Fitting a nanobody to a HEPN domain-containing protein from Cyanophyceae

The target is a HEPN domain-containing protein from Cyanophyceae, and the sequence shown may be one domain of it. The binder is a nanobody, and both chains are numbered sequentially from their first residue.

Target sequence: MNKEQHNLLEKASQSLNAAEYLFKGGYNDFAVARAYYTMFYLASAILATEDLRFSKHSAVISFFGKEIIKTGKVPLKFHQYLKKSHDLRNLGDYGMPDAISCEETQTQITNAWEFLKFTQDYLGLNNTE

Starting nanobody, the first current lead: QVQLQESGGGLVQPGGSLRLSCAASGSISSLLYMGWYRQAPGKQRELVAAIYSLGLTNYADSVKGRFTISRDNAKNTVYLQMNSLKPEDTAVYYCTALKTVYRGDYWGQGTQVTVSS

The two are predicted to dock like this:
């Protein structure tokens, strides 16, 4: 794992912790946004394995599906998680107040944790030997 | 270094209950989560339940409503209360913990749960 990927994992961890904090405070829209950023950073860390990096969110989402999922190395569900969380972030930013339920927010946070666990395995970060 | 010690496994009849415990020791400040995986013979390990640092929980669909994970921060111990046990729950149950995202999980040795008449 290189320094860029290390920093992306750090950002993902911080965003995920923030999402949980915001969720416990009742700020579903903000929590979902942080869950999305968690998954965005994780997808970026996986793409960096192929020496691919993008500043635009749409490019990360598109190339994650196109270059990573089609290889069969990453389950399709993580691309679906990334796309869904991006859509929910947009809903939270531009939709009516309280458009995102507590149940949906919890789902996004647990999906982000699952994505994190997969990314650790993908990058060979396993203490279980 | 994180050490995990499971206990509470055993033989139980269908419909019965067991409570698993996992005590964490070592460098255990700021664990990101603790949880339980299980592995039946010939199957891959699967997540059973996890409890994250701020108390949010996650459960496998197959155990929702029957199993409850909880944490005692004073004892650095997580518990898995397993109710309405089925033969399909027969497996070795492993406690896990994550300390930092740059490393993988720590794992206990596992405890056998057998559900049989």
């Amino acid at each position: 794992m290189n320094k860029e990927q290390h920093n992306l994992l750090e950002k993902a961890s911080q965003s995920l912790n923030a999402a949980e904090y915001l969720f416990k405070g009742g700020y579903n829209d903000f929590a979902v946004a942080r869950a999305y950023y968690t998954m965005f950073y994780l997808a970026s860390a996986i793409l960096a394995t192929e020496d691919l990096r993008f500043s635009k969110h749409s490019a990360v989402i598109s190339f994650f599906g196109k270059e990573i999922i089609k290889t069969g190395k990453v389950p399709l569900k993580f691309h679906q998680y990334l796309k869904k969380s991006h859509d929910l972030r947009n809903l939270g930013d531009y939709g009516m107040p309280d458009a995102i339920s507590c149940e949906e927010t919890q789902t996004q946070i647990t999906n982000a944790w699952e994505f994190l666990k997969f990314t650790q395995d993908y990058l060979g970060l396993n203490n279980t030997e | 270094q994180v050490q995990l010690q499971e206990s509470g496994g055993g033989l139980v009849q269908p419909g019965g209950s067991l409570r698993l415990s996992c005590a964490a020791s070592g460098s255990i400040s700021s664990l990101l989560y603790m949880g339980w995986y299980r592995q039946a013979p010939g199957k891959q390990r699967e997540l059973v339940a996890a409890i994250y640092s701020l108390g949010l929980t996650n459960y496998a669909d197959s155990v929702k409503g029957r199993f409850t994970i909880s944490r005692d921060n004073a004892k650095n111990t997580v518990y898995l209360q397993m109710n309405s046990l089925k033969p399909e729950d027969t497996a070795v149950y492993y406690c896990t913990a994550l300390k930092t995202v740059y490393r993988g999980d720590y794992w206990g040795q596992g405890t056998q749960v057998t559900v049989s008449s």

The structures here are computed, not measured, and so is every verdict on binding, which rests on how a structure prediction model judged the interface.

Does Val101Asp, in the binder's CDR3, improve binding, or is it a liability? It's a predicted liability, and the current lead stays as it was. In the lead, Val101 packs against the target's Leu9, Ser13 and Leu116, while its backbone hydrogen-bonds to Gln120. With Asp101 the model no longer settles on a dependable placement, so no new contacts can be read. A likely reason is that a charged side chain is poorly suited to a spot lined by two leucines.

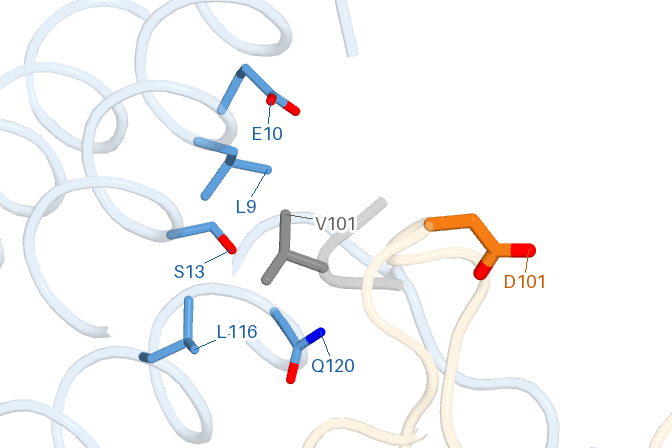
Val101Asp laid onto the earlier design's pose, with the old side chain in gray, the new one in orange and the target's Leu9, Glu10, Ser13, Leu116 and Gln120 in blue. The close-ups each come from a single predicted structure, whose polar contacts are dashed; the text counts only contacts that most of the models share.

Would you kindly say whether Gly104Glu, also in CDR3, is a gain or a loss for binding? Seemingly a loss, by the model's reckoning, so Gly104 is kept. This glycine only brushes the target's Leu125, Asn126 and Asn127, near the end of the chain. Once Glu104 replaces it, the predicted pose becomes unreliable. Glycine has no side chain, so the inference is that the added bulk, the added charge or both are unwelcome here; this trial alone cannot separate them.

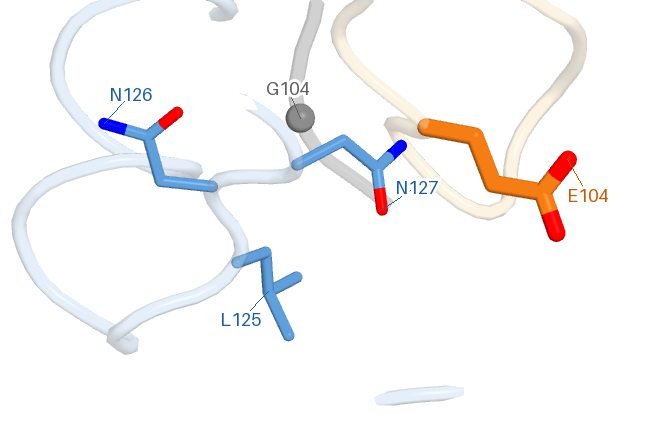
Gly104Glu laid onto the earlier design's pose, beside the target's Leu125, Asn126 and Asn127.

Would Leu32Pro, in CDR1, likely compromise the binder's hold on the target? Yes, the prediction is a weaker hold, and the lead does not change. Leu32 makes only light contact with the target's Ser13 and Trp113, yet with Pro32 the model cannot place the binder with confidence. Because so little contact was at stake, the loss may owe more to proline's rigid ring, which restricts the backbone, than to the missing leucine side chain.

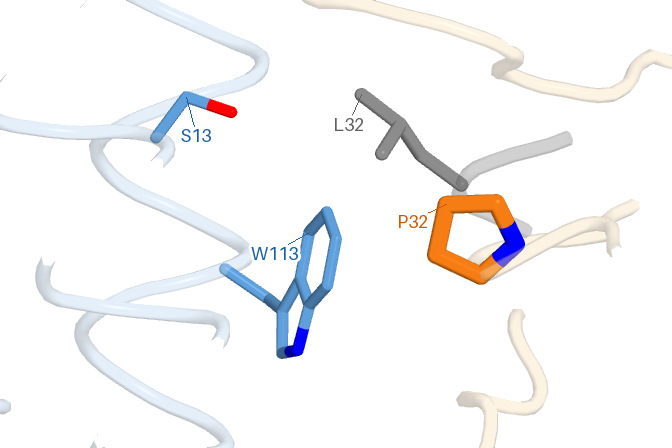
Leu32Pro in CDR1, with the target's Ser13 and Trp113.

Does Asp105Thr, in CDR3, improve binding, or is it a liability? It's a liability as computed, and Asp105 remains. In the lead, the negative Asp105 forms a salt bridge with the target's positive Lys117. Threonine carries no charge and cannot form that pairing, which probably accounts for the result. No trustworthy pose emerges for Thr105, so whether it finds any substitute contact is unknown.

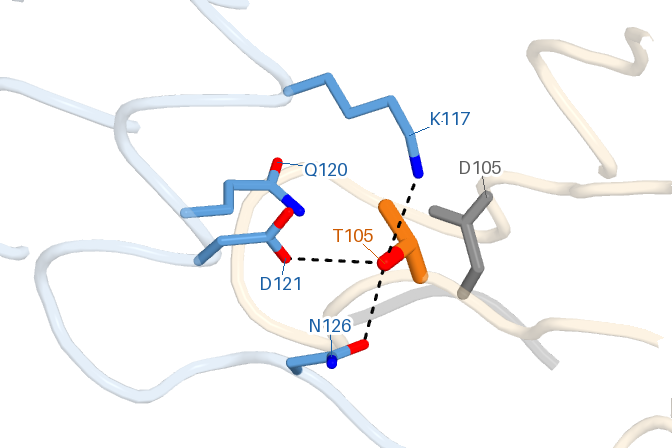
Asp105Thr in CDR3, with the target's Lys117, Gln120, Asp121 and Asn126.

Is Gly104Val a gain or a loss for binding, in the model's view? Seemingly a loss, and again the lead keeps its glycine. The starting point is the same slight contact with the target's Leu125, Asn126 and Asn127, and the interface again cannot be modelled with confidence. Valine is uncharged, so charge alone cannot explain why both replacements at 104 fail. The simpler inference is that this position has little tolerance for a side chain.

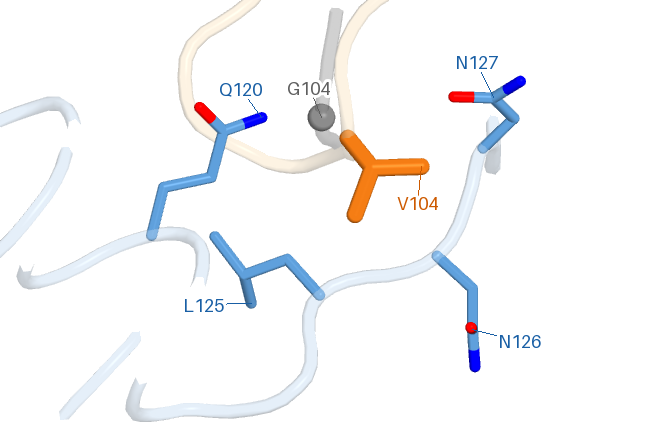
Gly104Val in CDR3, with the target's Gln120, Leu125, Asn126 and Asn127.

Would Leu54Phe, in CDR2, likely compromise the hold of the binder on the target? Unlikely; the hold is predicted to tighten, and by a large margin. Phe54 is carried forward into the current lead. Leu54 packs against the target's Glu20 and Tyr21, and its backbone hydrogen-bonds to Lys24. Phe54 keeps the first two neighbors and packs against Lys24 as well, although that hydrogen bond is no longer seen. Elsewhere, the binder's Leu98 now packs on Trp113. The larger, aromatic side chain plausibly covers this patch better.

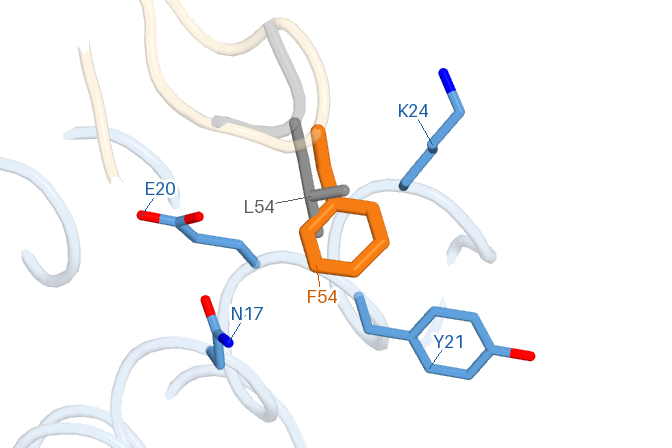
Leu54Phe in CDR2, with the target's Asn17, Glu20, Tyr21 and Lys24.

Does Tyr52Ser, in CDR2, improve binding, or is it a liability? It's a severe liability according to the prediction, so Tyr52 stays. In the lead, Tyr52 lies against the target's Glu20 and Trp113. With Ser52 the model loses its grip on the pose altogether. Serine is small and has no ring, so it probably leaves much of the surface beside Trp113 uncovered.

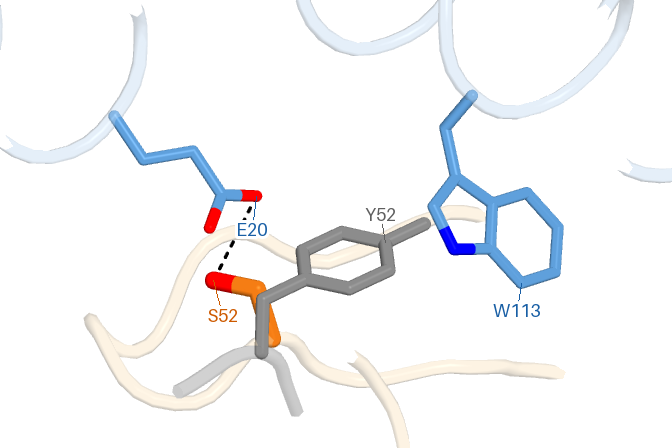
Tyr52Ser in CDR2, with the target's Glu20 and Trp113.

Would you call Leu98Thr, in CDR3, a gain or a loss for binding? Seemingly a loss, and a large one in the computed ranking; the lead is unchanged. Leu98 packs on the target's Trp113, a contact that appeared when Phe54 came in. Thr98 yields no pose worth reading. Threonine is smaller and more polar than leucine, which likely makes it a poorer partner for the broad, greasy face of a tryptophan.

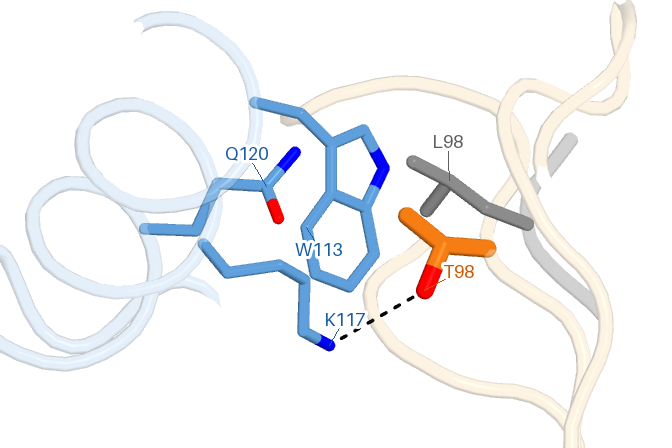
Leu98Thr in CDR3, with the target's Trp113, Lys117 and Gln120.

Would Lys99Asp, in CDR3, likely compromise the binder's hold? Yes, and badly, if the prediction is sound; Lys99 is retained. Yet Lys99 has no steady contact with the target, and Asp99 gives no confident placement to compare with it. The replacement reverses the side chain's charge, but the contacts do not show why that should matter so much, and the result is best left unexplained.

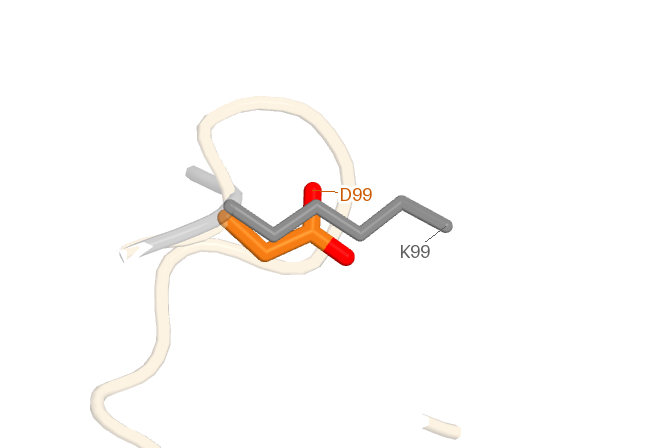
Lys99Asp laid onto the earlier design's pose, where no target residue is close enough to be drawn.

Does Tyr102Phe, in CDR3, improve binding, or is it a liability? It improves binding greatly in the model's estimate, and Phe102 joins Phe54 in the current lead. Tyr102 had only light contact with the target's Met1, His6, Leu9 and Leu125. Phe102 packs properly against Met1, His6, Leu9 and Glu10. Nearby, the binder's Arg103 gains contacts with Thr128 and Glu129, and the backbone of Gly104 hydrogen-bonds to that of Leu125. The two side chains differ only by a hydroxyl, so losing that polar group probably suits a pocket containing Met1 and Leu9.

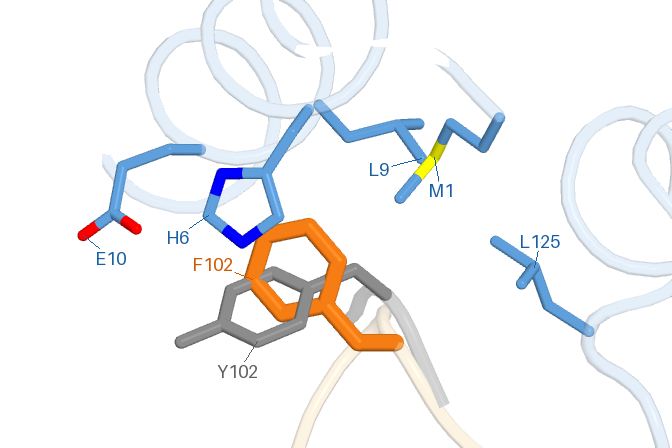
Tyr102Phe in CDR3, with the target's Met1, His6, Leu9, Glu10 and Leu125.

Is Leu56Ala, in CDR2, a gain or a loss for binding, would you say? Seemingly a loss, with a steep predicted drop, so the lead keeps Leu56. That leucine packs against the target's Phe23, Gln106 and Ile109. Ala56 merely grazes Phe23 and Gln106 and no longer reaches Ile109. Here the contacts tell a clear story: alanine is probably too short to fill the space.

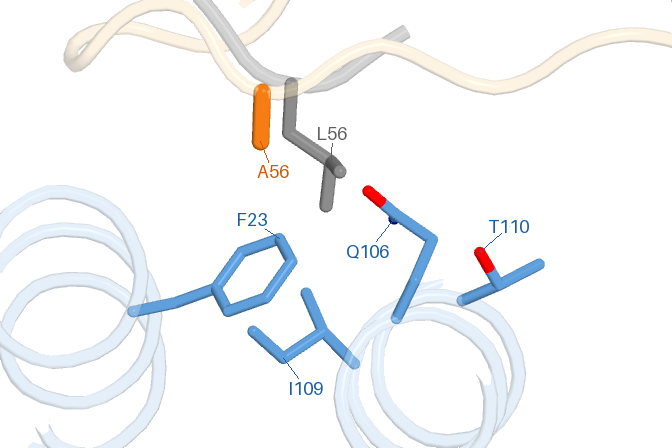
Leu56Ala in CDR2, with the target's Phe23, Gln106, Ile109 and Thr110.

Would Tyr52Val likely compromise the hold of the binder on the target? Yes, the model expects it to suffer heavily, and Tyr52 stays in place. The contacts at stake are again those with the target's Glu20 and Trp113, and again no reliable pose survives. Valine is greasier than serine but fares no better in kind, which suggests that a small side chain is inadequate here whether it is polar or not.

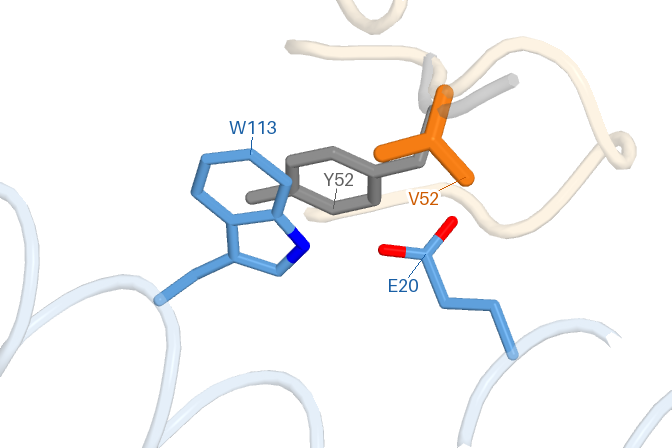
Tyr52Val laid onto the earlier design's pose, with the target's Glu20 and Trp113.

Does Ser53Trp, in CDR2, improve binding, or is it a liability? It's a marked liability on the computed evidence, and Ser53 is kept for now. Ser53 hydrogen-bonds to the target's Asn17. Trp53 gives that up and gains only a faint touch on Glu20. In CDR3, Arg103 loses its contacts with Thr128 and Glu129, and a backbone hydrogen bond between Gly104 and Asn127 goes too. A large, mostly nonpolar side chain seems a poor match for these polar neighbors.

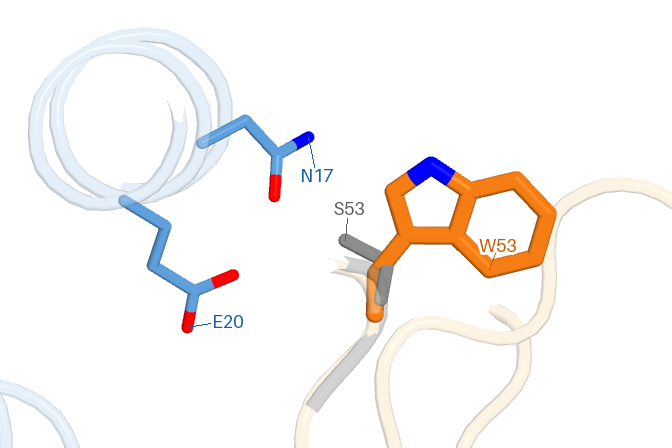
Ser53Trp in CDR2, with the target's Asn17 and Glu20.

Would Ser53Arg be a gain or a loss for binding, in your view? Seemingly a gain, a plain one by prediction, and Arg53 enters the current lead beside Phe54 and Phe102. The contacts alone would not have foretold it. The hydrogen bond to the target's Asn17 disappears, leaving light contact with Asn17 and Glu20, while Phe54 lets go of Lys24 and Arg103 of Thr128. One tentative reason is that arginine's positive charge is welcome near the negative Glu20, though no salt bridge is seen.

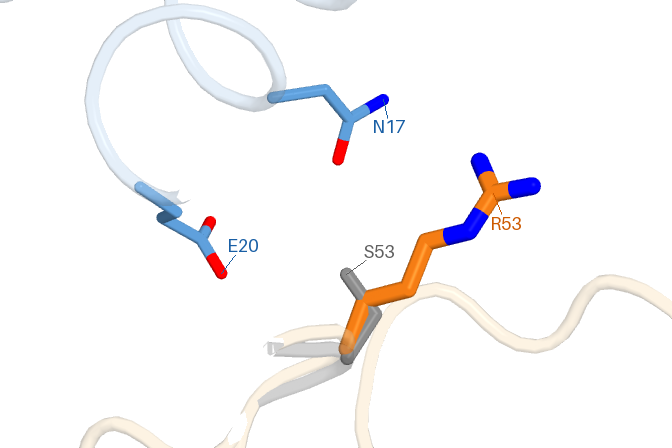
Ser53Arg in CDR2, with the target's Asn17 and Glu20.

Would Tyr52Phe likely compromise the binder's hold? Yes, and severely, the model suggests; Tyr52 remains. Phe52 still packs on the target's Glu20 and Trp113, just as Tyr52 does. Only the hydroxyl is gone, and no hydrogen bond from it is listed, so the contacts do not explain the size of the drop. What the trial does show is that an aromatic ring by itself is not enough at this position.

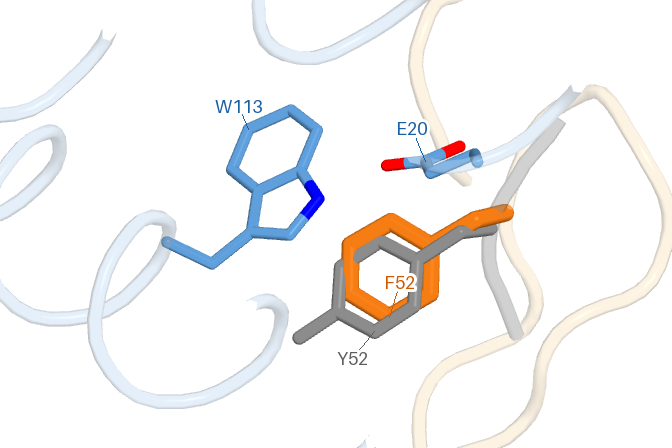
Tyr52Phe in CDR2, with the target's Glu20 and Trp113.

Does Phe54Ser improve binding, or is it a liability? It's a heavy liability in the predicted ranking, and Phe54 is retained. Phe54 packs against the target's Glu20 and Tyr21; Ser54 holds on to Glu20 but loses Tyr21. Serine is small and polar, so it probably cannot cover the tyrosine as phenylalanine does.

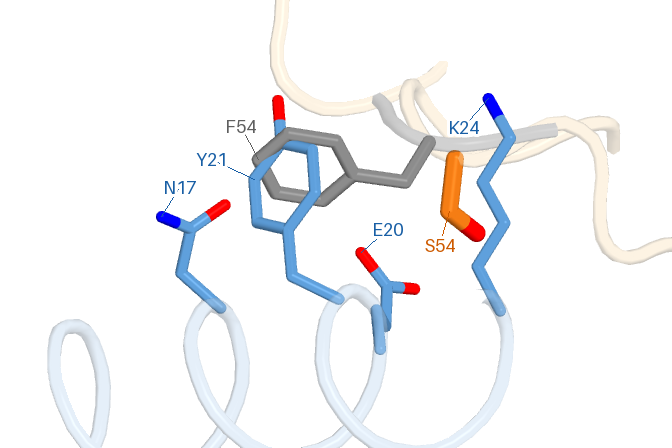
Phe54Ser in CDR2, with the target's Asn17, Glu20, Tyr21 and Lys24.

Is Phe54Ile a gain or a loss for binding? Seemingly a loss, and computed to be a large one, so the lead stands. Ile54 also keeps Glu20 and loses Tyr21, and the binder's neighboring Tyr52 stops packing on Glu20. Isoleucine is greasy but has no ring, so greasiness alone does not seem to replace what the flat aromatic side chain offers.

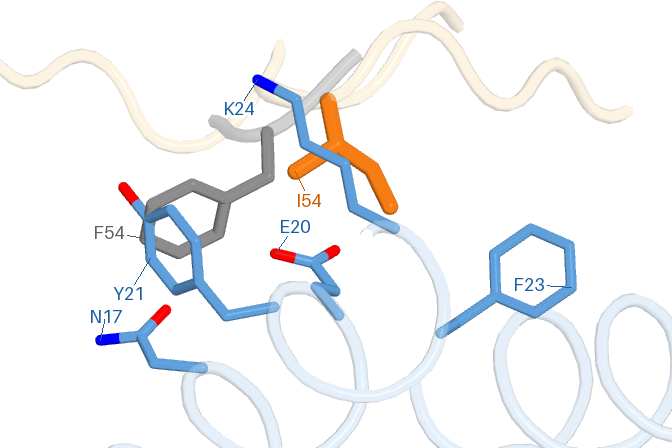
Phe54Ile in CDR2, with the target's Asn17, Glu20, Tyr21, Phe23 and Lys24.

Would Tyr52Met likely compromise the hold of the binder on the target? Yes, very much so by the model's estimate, and Tyr52 is kept. This is surprising from the contacts at 52 itself: Met52 packs on the target's Leu16, Glu20, Ile109 and Trp113, more neighbors than Tyr52 has. Around it, the binder's Leu47 and Ala50 move onto Trp113 and the backbone of Arg53 hydrogen-bonds to Glu20, but Leu32 and Leu98 lose their packing on Trp113. The rearrangement may cost more than it brings, though the contacts cannot prove it.

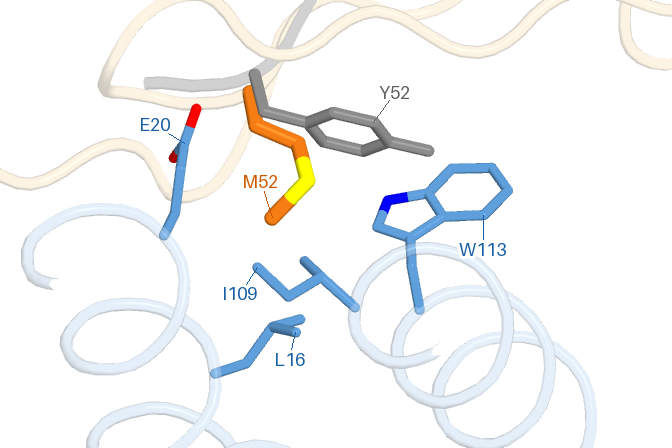
Tyr52Met in CDR2, with the target's Leu16, Glu20, Ile109 and Trp113.

The overall best is therefore the design carrying Leu54Phe, Tyr102Phe and Ser53Arg, predicted to bind far better than the starting nanobody.

Final nanobody: QVQLQESGGGLVQPGGSLRLSCAASGSISSLLYMGWYRQAPGKQRELVAAIYRFGLTNYADSVKGRFTISRDNAKNTVYLQMNSLKPEDTAVYYCTALKTVFRGDYWGQGTQVTVSS

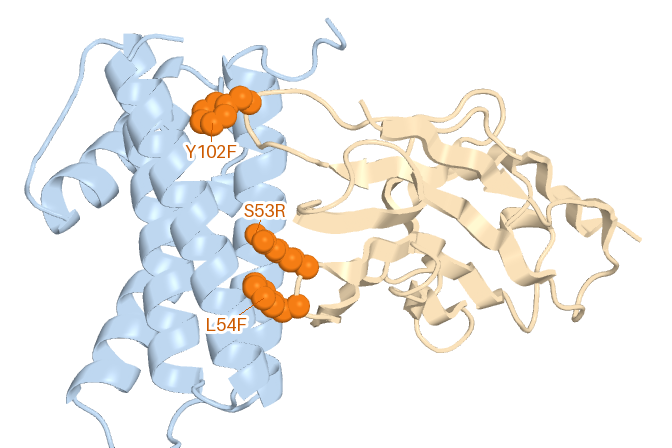
The whole final complex, with the target in pale blue, the binder in pale orange and the side chains that differ from the start as orange spheres.

What does this target want from a binder? The predictions favor a mostly greasy and aromatic surface, with charge placed sparingly. At the center is the target's Trp113, met by the binder's Leu32, Tyr33, Tyr52 and Leu98. Position 52 favors tyrosine specifically: serine, valine, phenylalanine and methionine all fall far behind, even when contacts persist. Position 54 favors phenylalanine over leucine, serine and isoleucine, against Glu20 and Tyr21. Position 56 needs a side chain longer than alanine to reach Phe23, Gln106 and Ile109. In CDR3, position 102 favors phenylalanine over tyrosine beside Met1, His6, Leu9 and Glu10, and Val101 should stay uncharged between Leu9 and Leu116.

Charge appears to help where it meets its opposite, as Asp105 does at Lys117, and perhaps as Arg53 does near Glu20, where tryptophan fails. The predictions advise against side chains at Gly104, proline at 32, threonine at 98 and aspartate at 99, the last for reasons the contacts leave open. They also carry a caution: counting contacts is not enough, since Tyr52Met gains neighbors and falls, while Ser53Arg loses a hydrogen bond and rises.